A binding site that mixes charged and hydrophobic side chains poses a chemical problem: a binder has to cover the greasy groups without leaving buried charges short of partners. This site, on an HTH arsR-type domain-containing protein, set leucine and isoleucine among lysine, glutamate and arginine, across helices and neighbouring strands. The binder was a nanobody, numbered here sequentially along its chain. All structures and outcomes were computed predictions, and none came from an assay.

Target sequence: MQDDDLAAAMRALGHPVRLSILRILASQQREQCCCAHLTECLPLAQSTVSQHIKVLLEAGLIECHPKGTKNCYLPRYDRLDAISAAYDGLMSGLTASVRRNETEPA

Starting nanobody: EVQLVESGGGVVQPGGSLRLSCAASGFTVGDSAMYWYRQAAGIERELIASIYIGGGTDYVDSVKGRFTISRDNSENTMYLQMNSLRAEDTGLYYCATFDIPDGELGHVWGQGTLVTVSS

Co-folded model of the target and the binder:
């Protein structure tokens, strides 16, 4: 995963409402993952929920599945796994530098 | 107003190549995710390629390795480079993005461009 892609994904994750949306979508059965259900679970106007869904879609963190006249949304678990791995790799590299500097003789 | 106009469709022999263009207005191509769909006769529209904010891309397995999605911010245009074309690639090709015109999220579609792969 390239740094620009990781950064865009992390910006999309960096909001408590969007984390809540992801938790709600991950807990739903596939047939009940629509926008109207999210407005029932969150104390937000539908236009505000739509704006947060757009941010998640544009970073590729969720995918849209048309069902009749409605759109249903599902988490992109493959991308979430890739983001987790890329983040772990970044943090491990950064903390390894710190530990190396702490063990060098003065 | 967000608008999309596809071009570049045509008739091509199997094994040939085409490049589709999607000219955008009402938004900056690099600031939005954009998508290519195709529709064969008697089949629902199928998502085939995506480009996300930050440059990440995805493809359906049937086009992976043959098709490449890209964008050019200076021309405000998205492209689909289609190589090694097959008869099953024949169909109407649409570009798409998401918008919230009346407070509800929805797709914005172009009019489509026809690709015919035949000998």
């Amino acid at each position: 995963m390239q740094d620009d892609d990781l950064a865009a994904a992390m910006r999309a994750l960096g909001h408590p409402v969007r984390l809540s949306i992801l938790r709600i979508l991950a807990s739903q059965q596939r047939e009940q993952c629509c926008c109207a259900h999210l407005t029932e679970c969150l104390p937000l106007a539908q236009s505000t929920v739509s704006q947060h869904i757009k941010v998640l879609l544009e970073a590729g963190l969720i995918e849209c599945h048309p069902k009749g006249t409605k759109n249903c949304y599902l988490p992109r678990y493959d991308r979430l796994d890739a983001i987790s791995a890329a983040y772990d790799g970044l943090m491990s590299g950064l903390t390894a530098s710190v530990r190396r500097n702490e063990t060098e003789p003065a | 107003e967000v608008q999309l106009v596809e071009s570049g469709g045509g008739v091509v022999q199997p094994g040939g190549s085409l490049r589709l263009s999607c000219a955008a207005s009402g938004f900056t191509v690099g600031d939005s995710a954009m998508y290519w769909y195709r529709q064969a006769a008697g089949i629902e529209r199928e998502l085939i390629a995506s480009i996300y904010i930050g440059g990440g891309t995805d493809y359906v397995d049937s086009v992976k390795g043959r098709f490449t999605i890209s964008r050019d911010n200076s021309e405000n245009t998205m492209y689909l480079q289609m190589n090694s074309l097959r008869a099953e690639d024949t169909g109407l090709y649409y570009c798409a993005t998401f918008d919230i015109p009346d407070g509800e999220l929805g797709h914005v579609w172009g009019q489509g461009t026809l690709v015919t792969v035949s000998s």

The first round made the replacement Ala33Asn in the binder's CDR1 loop, where alanine rested against target Glu58. This was predicted to impair binding severely. No reliable bound arrangement emerged, so the reason could only be inferred: the space may have been too tight for more than a methyl group.

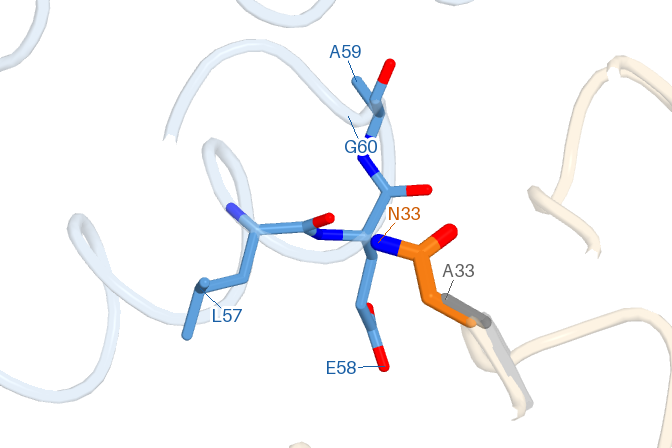
Ala33Asn overlaid on the earlier pose near target Leu57 and Glu58, with the old side chain gray, the new one orange and target residues blue. In every panel, a dashed line is a polar contact in that particular model; a bond that most other predictions lack is treated as absent in the text.

Round two paired Ser32Phe with Ile53Val. Binder Ser32 grazed target Glu58, while binder Ile53, in CDR2, lay against that glutamate and shared a backbone hydrogen bond with it. The pair was predicted to impair binding greatly, and the complex became uncertain. Either the added ring or the shortened side chain could have been responsible.

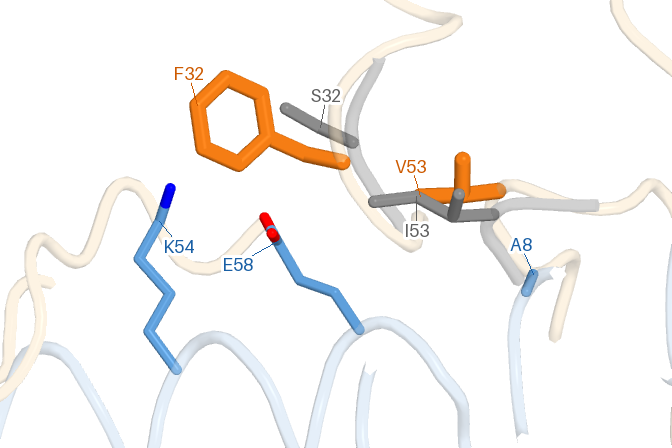
Ser32Phe and Ile53Val on the earlier pose, with target Ala8, Lys54 and Glu58.

Ser32Tyr and Tyr52Thr came next. Unlike the marginal serine, binder Tyr52 spread across target Glu58, Ala59, Gly60 and Arg79 and hydrogen-bonded to Arg76. A large impairment of binding was predicted, with no dependable pose. Threonine probably could not cover the same surface, although the two replacements were not separated.

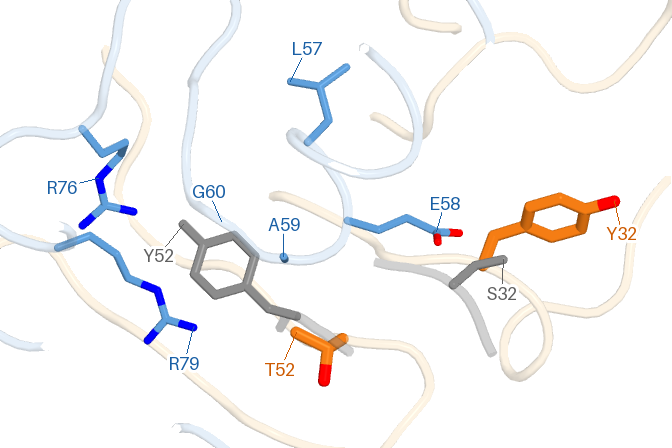
Ser32Tyr and Tyr52Thr beside target Glu58, Gly60, Arg76 and Arg79.

Round four changed that broadly contacting tyrosine alone, as Tyr52Gln. This too was predicted to impair binding severely, leaving the binder without a credible placement. Glutamine can still form hydrogen bonds, which suggested that the flat ring itself mattered.

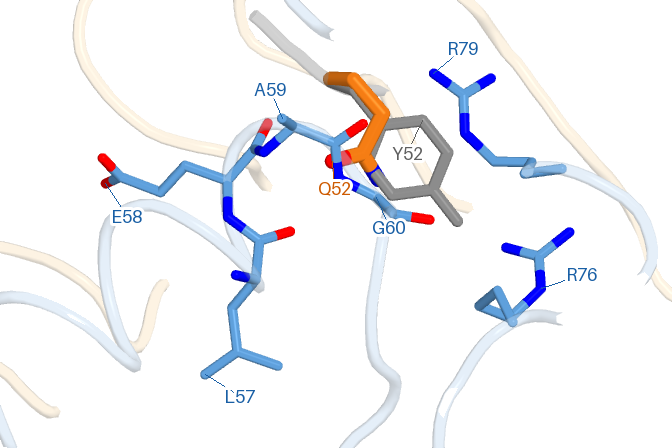
Tyr52Gln on the earlier pose, with target Glu58, Ala59, Gly60, Arg76 and Arg79.

In round five, Tyr35Ala removed a CDR1 ring that only brushed target Leu57. Predicted binding was greatly impaired, and no convincing complex formed. So light a contact did not explain the loss; the tyrosine may have supported the surrounding binder loops.

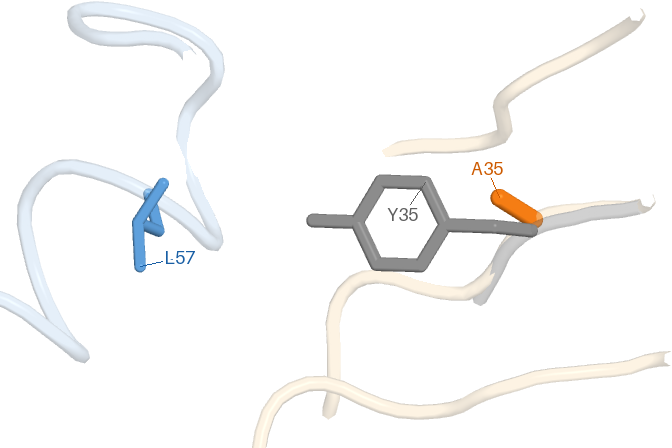
Tyr35Ala on the earlier pose, next to target Leu57.

Round six combined Ala33Lys, at the alanine against target Glu58, with Gly56Asn, at a CDR2 glycine that skimmed target Asp5. Together they were predicted to impair binding heavily, and the pose was unresolved. Lysine beside glutamate looks attractive, but a salt bridge needs room and suitable geometry. Crowding was plausible, as was a cost from losing the glycine.

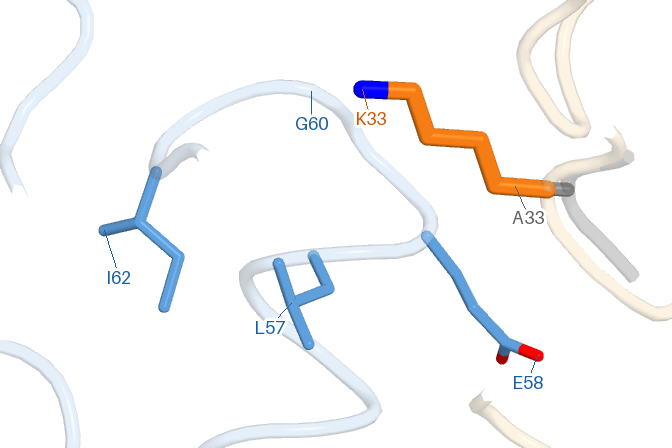
Ala33Lys on the earlier pose, near target Leu57, Glu58, Gly60 and Ile62.

Leu105Tyr, in round seven, altered a CDR3 leucine nestled among target Ile53, Lys54, Leu57 and Tyr73. It was predicted to impair binding sharply. No trustworthy new contacts were available, but a longer, rigid ring with a polar tip may have fitted this largely hydrophobic patch poorly.

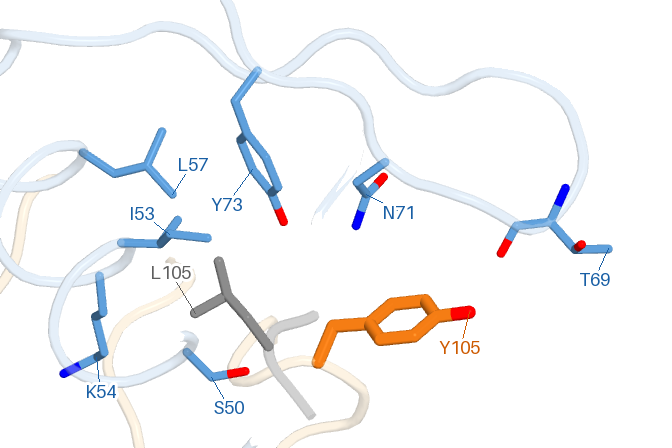
Leu105Tyr on the earlier pose, among target Ile53, Lys54, Leu57 and Tyr73.

Round eight tried Gly56Glu at the glycine lying just within reach of target Asp5. The prediction was again a severe impairment of binding, without a settled pose. Repulsion from that aspartate was one possible cause, and the loss of glycine's backbone freedom another.

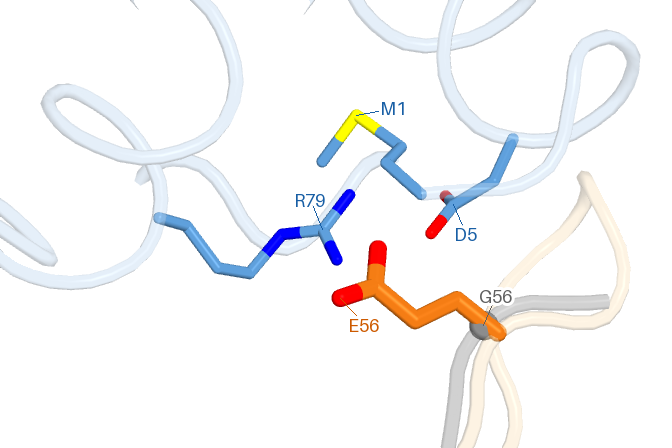
Gly56Glu on the earlier pose, with target Met1, Asp5 and Arg79.

Round nine joined Gly56Thr, at the same peripheral position, to Gly103Leu, where the CDR3 backbone hydrogen-bonded to target Ser50. The combination was predicted to impair binding greatly and gave no reliable complex. Either new side chain might have distorted its loop. The starting nanobody remained the best design so far.

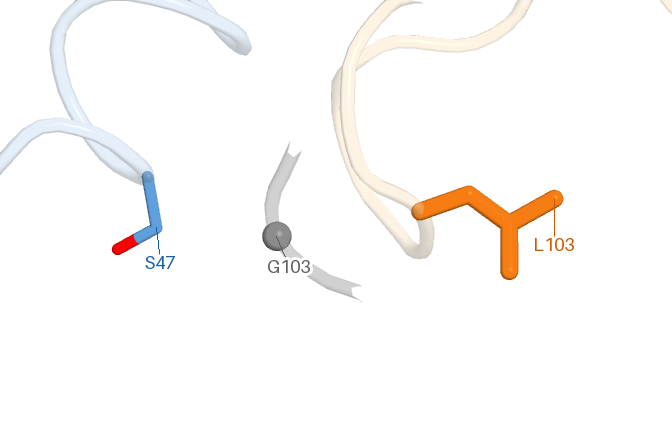
Gly103Leu on the earlier pose, beside target Ser47.

Round ten made Phe98Met and Gly106Asn in CDR3. The phenylalanine had leaned on target Leu57 and Cys64, and the glycine had scarcely reached target Asn71. The pair was predicted to improve binding and was carried forward. Binder Met98 retained the Leu57 contact, binder Asn106 still only grazed Asn71, and binder Asp99 gained a salt bridge to target Lys54. Flexible methionine may have let the loop settle differently, but neither replacement could be credited alone.

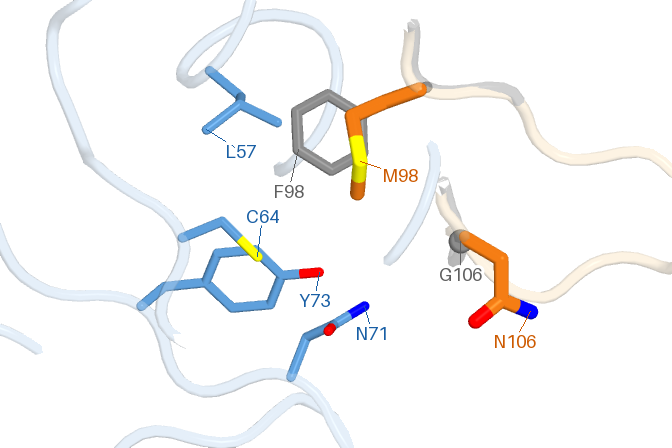
Phe98Met and Gly106Asn with target Leu57, Cys64, Asn71 and Tyr73.

On that background, round eleven introduced Ile100Tyr, where isoleucine touched target Ser50, Gln51 and Lys54. Predicted binding improved, making this the best design so far. The tyrosine lay against Lys54 alone, perhaps benefiting from the way aromatic rings accommodate lysine's long, positively charged side chain. Binder Met98 reached target Cys64, and binder Asn106 hydrogen-bonded to target Asn71. In exchange, the binder lost the Asp99 salt bridge, the Gly103 bond to target Ser50 and the packing of Tyr52 against target Glu58.

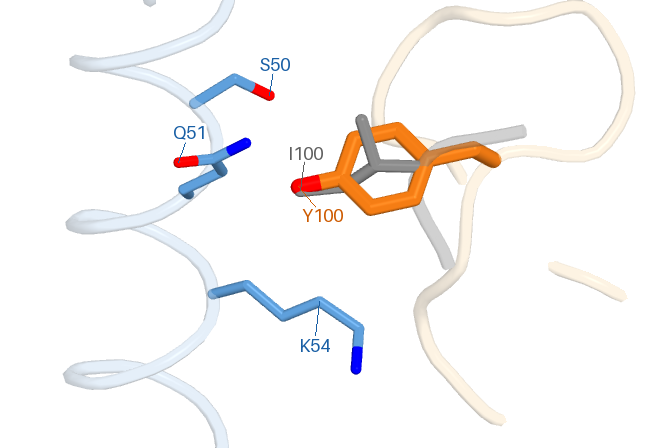
Ile100Tyr beside target Ser50, Gln51 and Lys54.

Round twelve made Asp58Ser in CDR2. This binder aspartate contacted target Arg76 and Arg79, forming a salt bridge with the former, but also sat near negatively charged target Asp78. The replacement was predicted to improve binding and was kept. Serine hardly touched the arginines, while in the binder framework Tyr37 gained a hydrogen bond to the target Cys64 backbone and contact with target Pro66, and Leu47 met target Glu63. The binder gave up hydrogen bonds from Tyr52 to target Arg76 and from the Leu105 backbone to target Asn71, along with the Met98 contact to Cys64. Relief of charge repulsion and closer framework seating may have outweighed those losses.

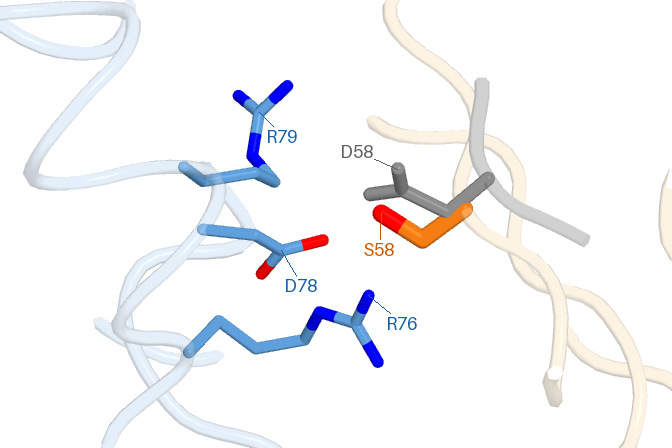
Asp58Ser with target Arg76, Asp78 and Arg79.

Round thirteen tried Gly56Tyr, where the glycine now brushed target Asp5 and Arg79. Compared with the best design so far, it was predicted to impair binding. The new ring lay against target Arg76 and Arg79, and binder Tyr56, Tyr52 and Ser58 all hydrogen-bonded to Arg76. However, the recently gained contacts of binder Tyr37 and Leu47 disappeared, suggesting that local gains had come at the framework's expense.

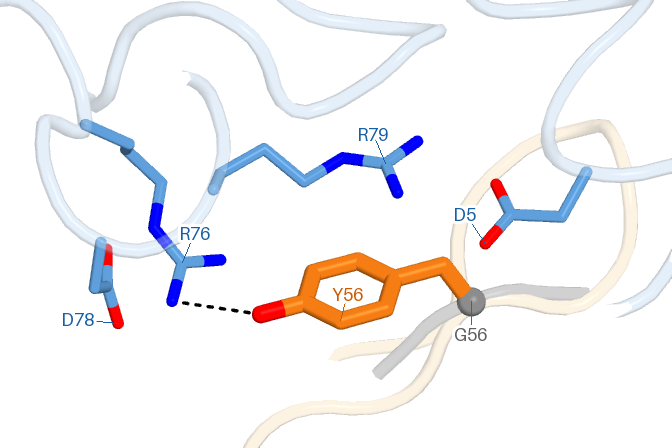
Gly56Tyr near target Asp5, Arg76, Asp78 and Arg79.

Gly56His replaced the same lightly engaged glycine in round fourteen, and was also predicted to impair binding. Histidine contacted target Arg79 while binder Tyr52 lost hold of it, and binder Tyr37 again parted from target Cys64 and Pro66. Added bulk here seemed to disturb how the whole binder sat.

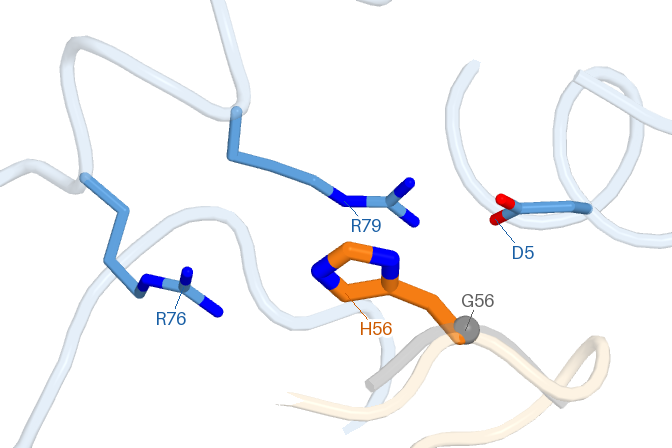
Gly56His near target Asp5, Arg76 and Arg79.

Round fifteen made Ala33Asp, at the alanine still resting on target Glu58. A severe impairment of binding was predicted, with no credible pose. Like charges probably repelled, although the earlier result with neutral asparagine pointed to size or polarity as a problem too.

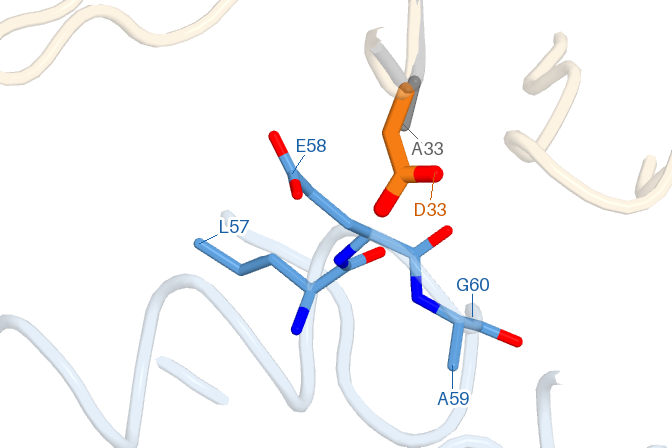
Ala33Asp on the earlier pose, with target Leu57, Glu58, Ala59 and Gly60.

Round sixteen combined Gly56Tyr, at the glycine near target Asp5 and Arg79, with Leu105Ser, at the leucine now against target Ser50, Ile53 and Lys54. This was predicted to impair binding greatly. The binder shifted, its Tyr56 meeting target Asp5 and Arg79 and its Ser105 hydrogen-bonding to target Asn71 and Tyr73, while its Tyr37 and Leu47 contacts were lost. Because Gly56Tyr alone had cost less, the extra damage likely came from trading leucine's hydrophobic packing for polar contacts.

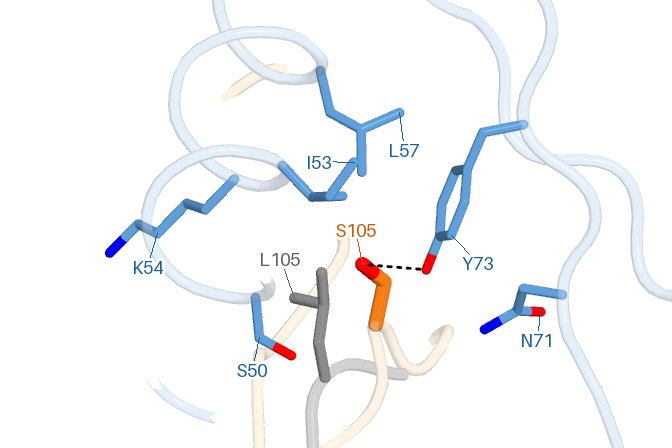
Leu105Ser among target Ser50, Ile53, Lys54, Asn71 and Tyr73.

The overall best design came from round twelve and carried Asp58Ser, Phe98Met, Ile100Tyr and Gly106Asn. Together these were predicted to improve binding greatly over the start, with a confidently modelled interface.

Final sequence: EVQLVESGGGVVQPGGSLRLSCAASGFTVGDSAMYWYRQAAGIERELIASIYIGGGTSYVDSVKGRFTISRDNSENTMYLQMNSLRAEDTGLYYCATMDYPDGELNHVWGQGTLVTVSS

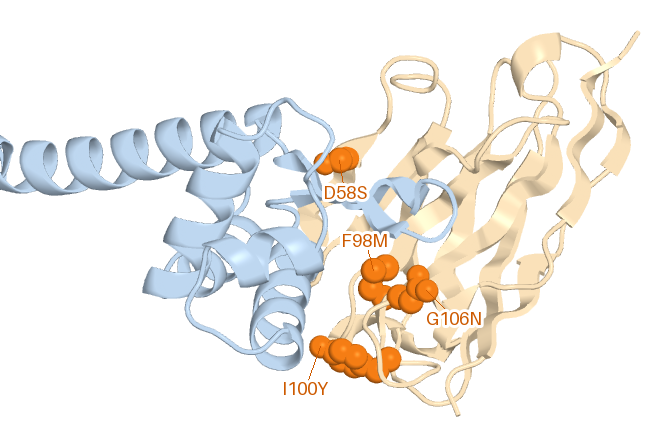
The whole final complex, with the target pale blue, the binder pale orange and side chains that differ from the start as orange spheres.

The predictions favored a binder that covered the target helix around Lys54, Leu57 and Glu58 with closely fitted side chains. On the binder, that meant a small alanine at 33, aromatic tyrosines at 35, 52 and 100, and an aliphatic leucine at 105, with Ile53 supplying packing and a backbone hydrogen bond. Binder Met98 and Asn106 were favored as a pair, and a small neutral serine at 58 was preferred to aspartate near target Asp78. Binder Tyr37, Glu44, Leu47, His107 and Trp109 extended the interface along the target from Glu63 to Gly68, although none was itself varied.

The predictions argued against larger or charged residues at binder position 33, removing the rings at 35 or 52, exchanging Leu105 for tyrosine or serine, and adding a side chain at Gly56. Extra local hydrogen bonds were a poor bargain when framework contacts were lost with them.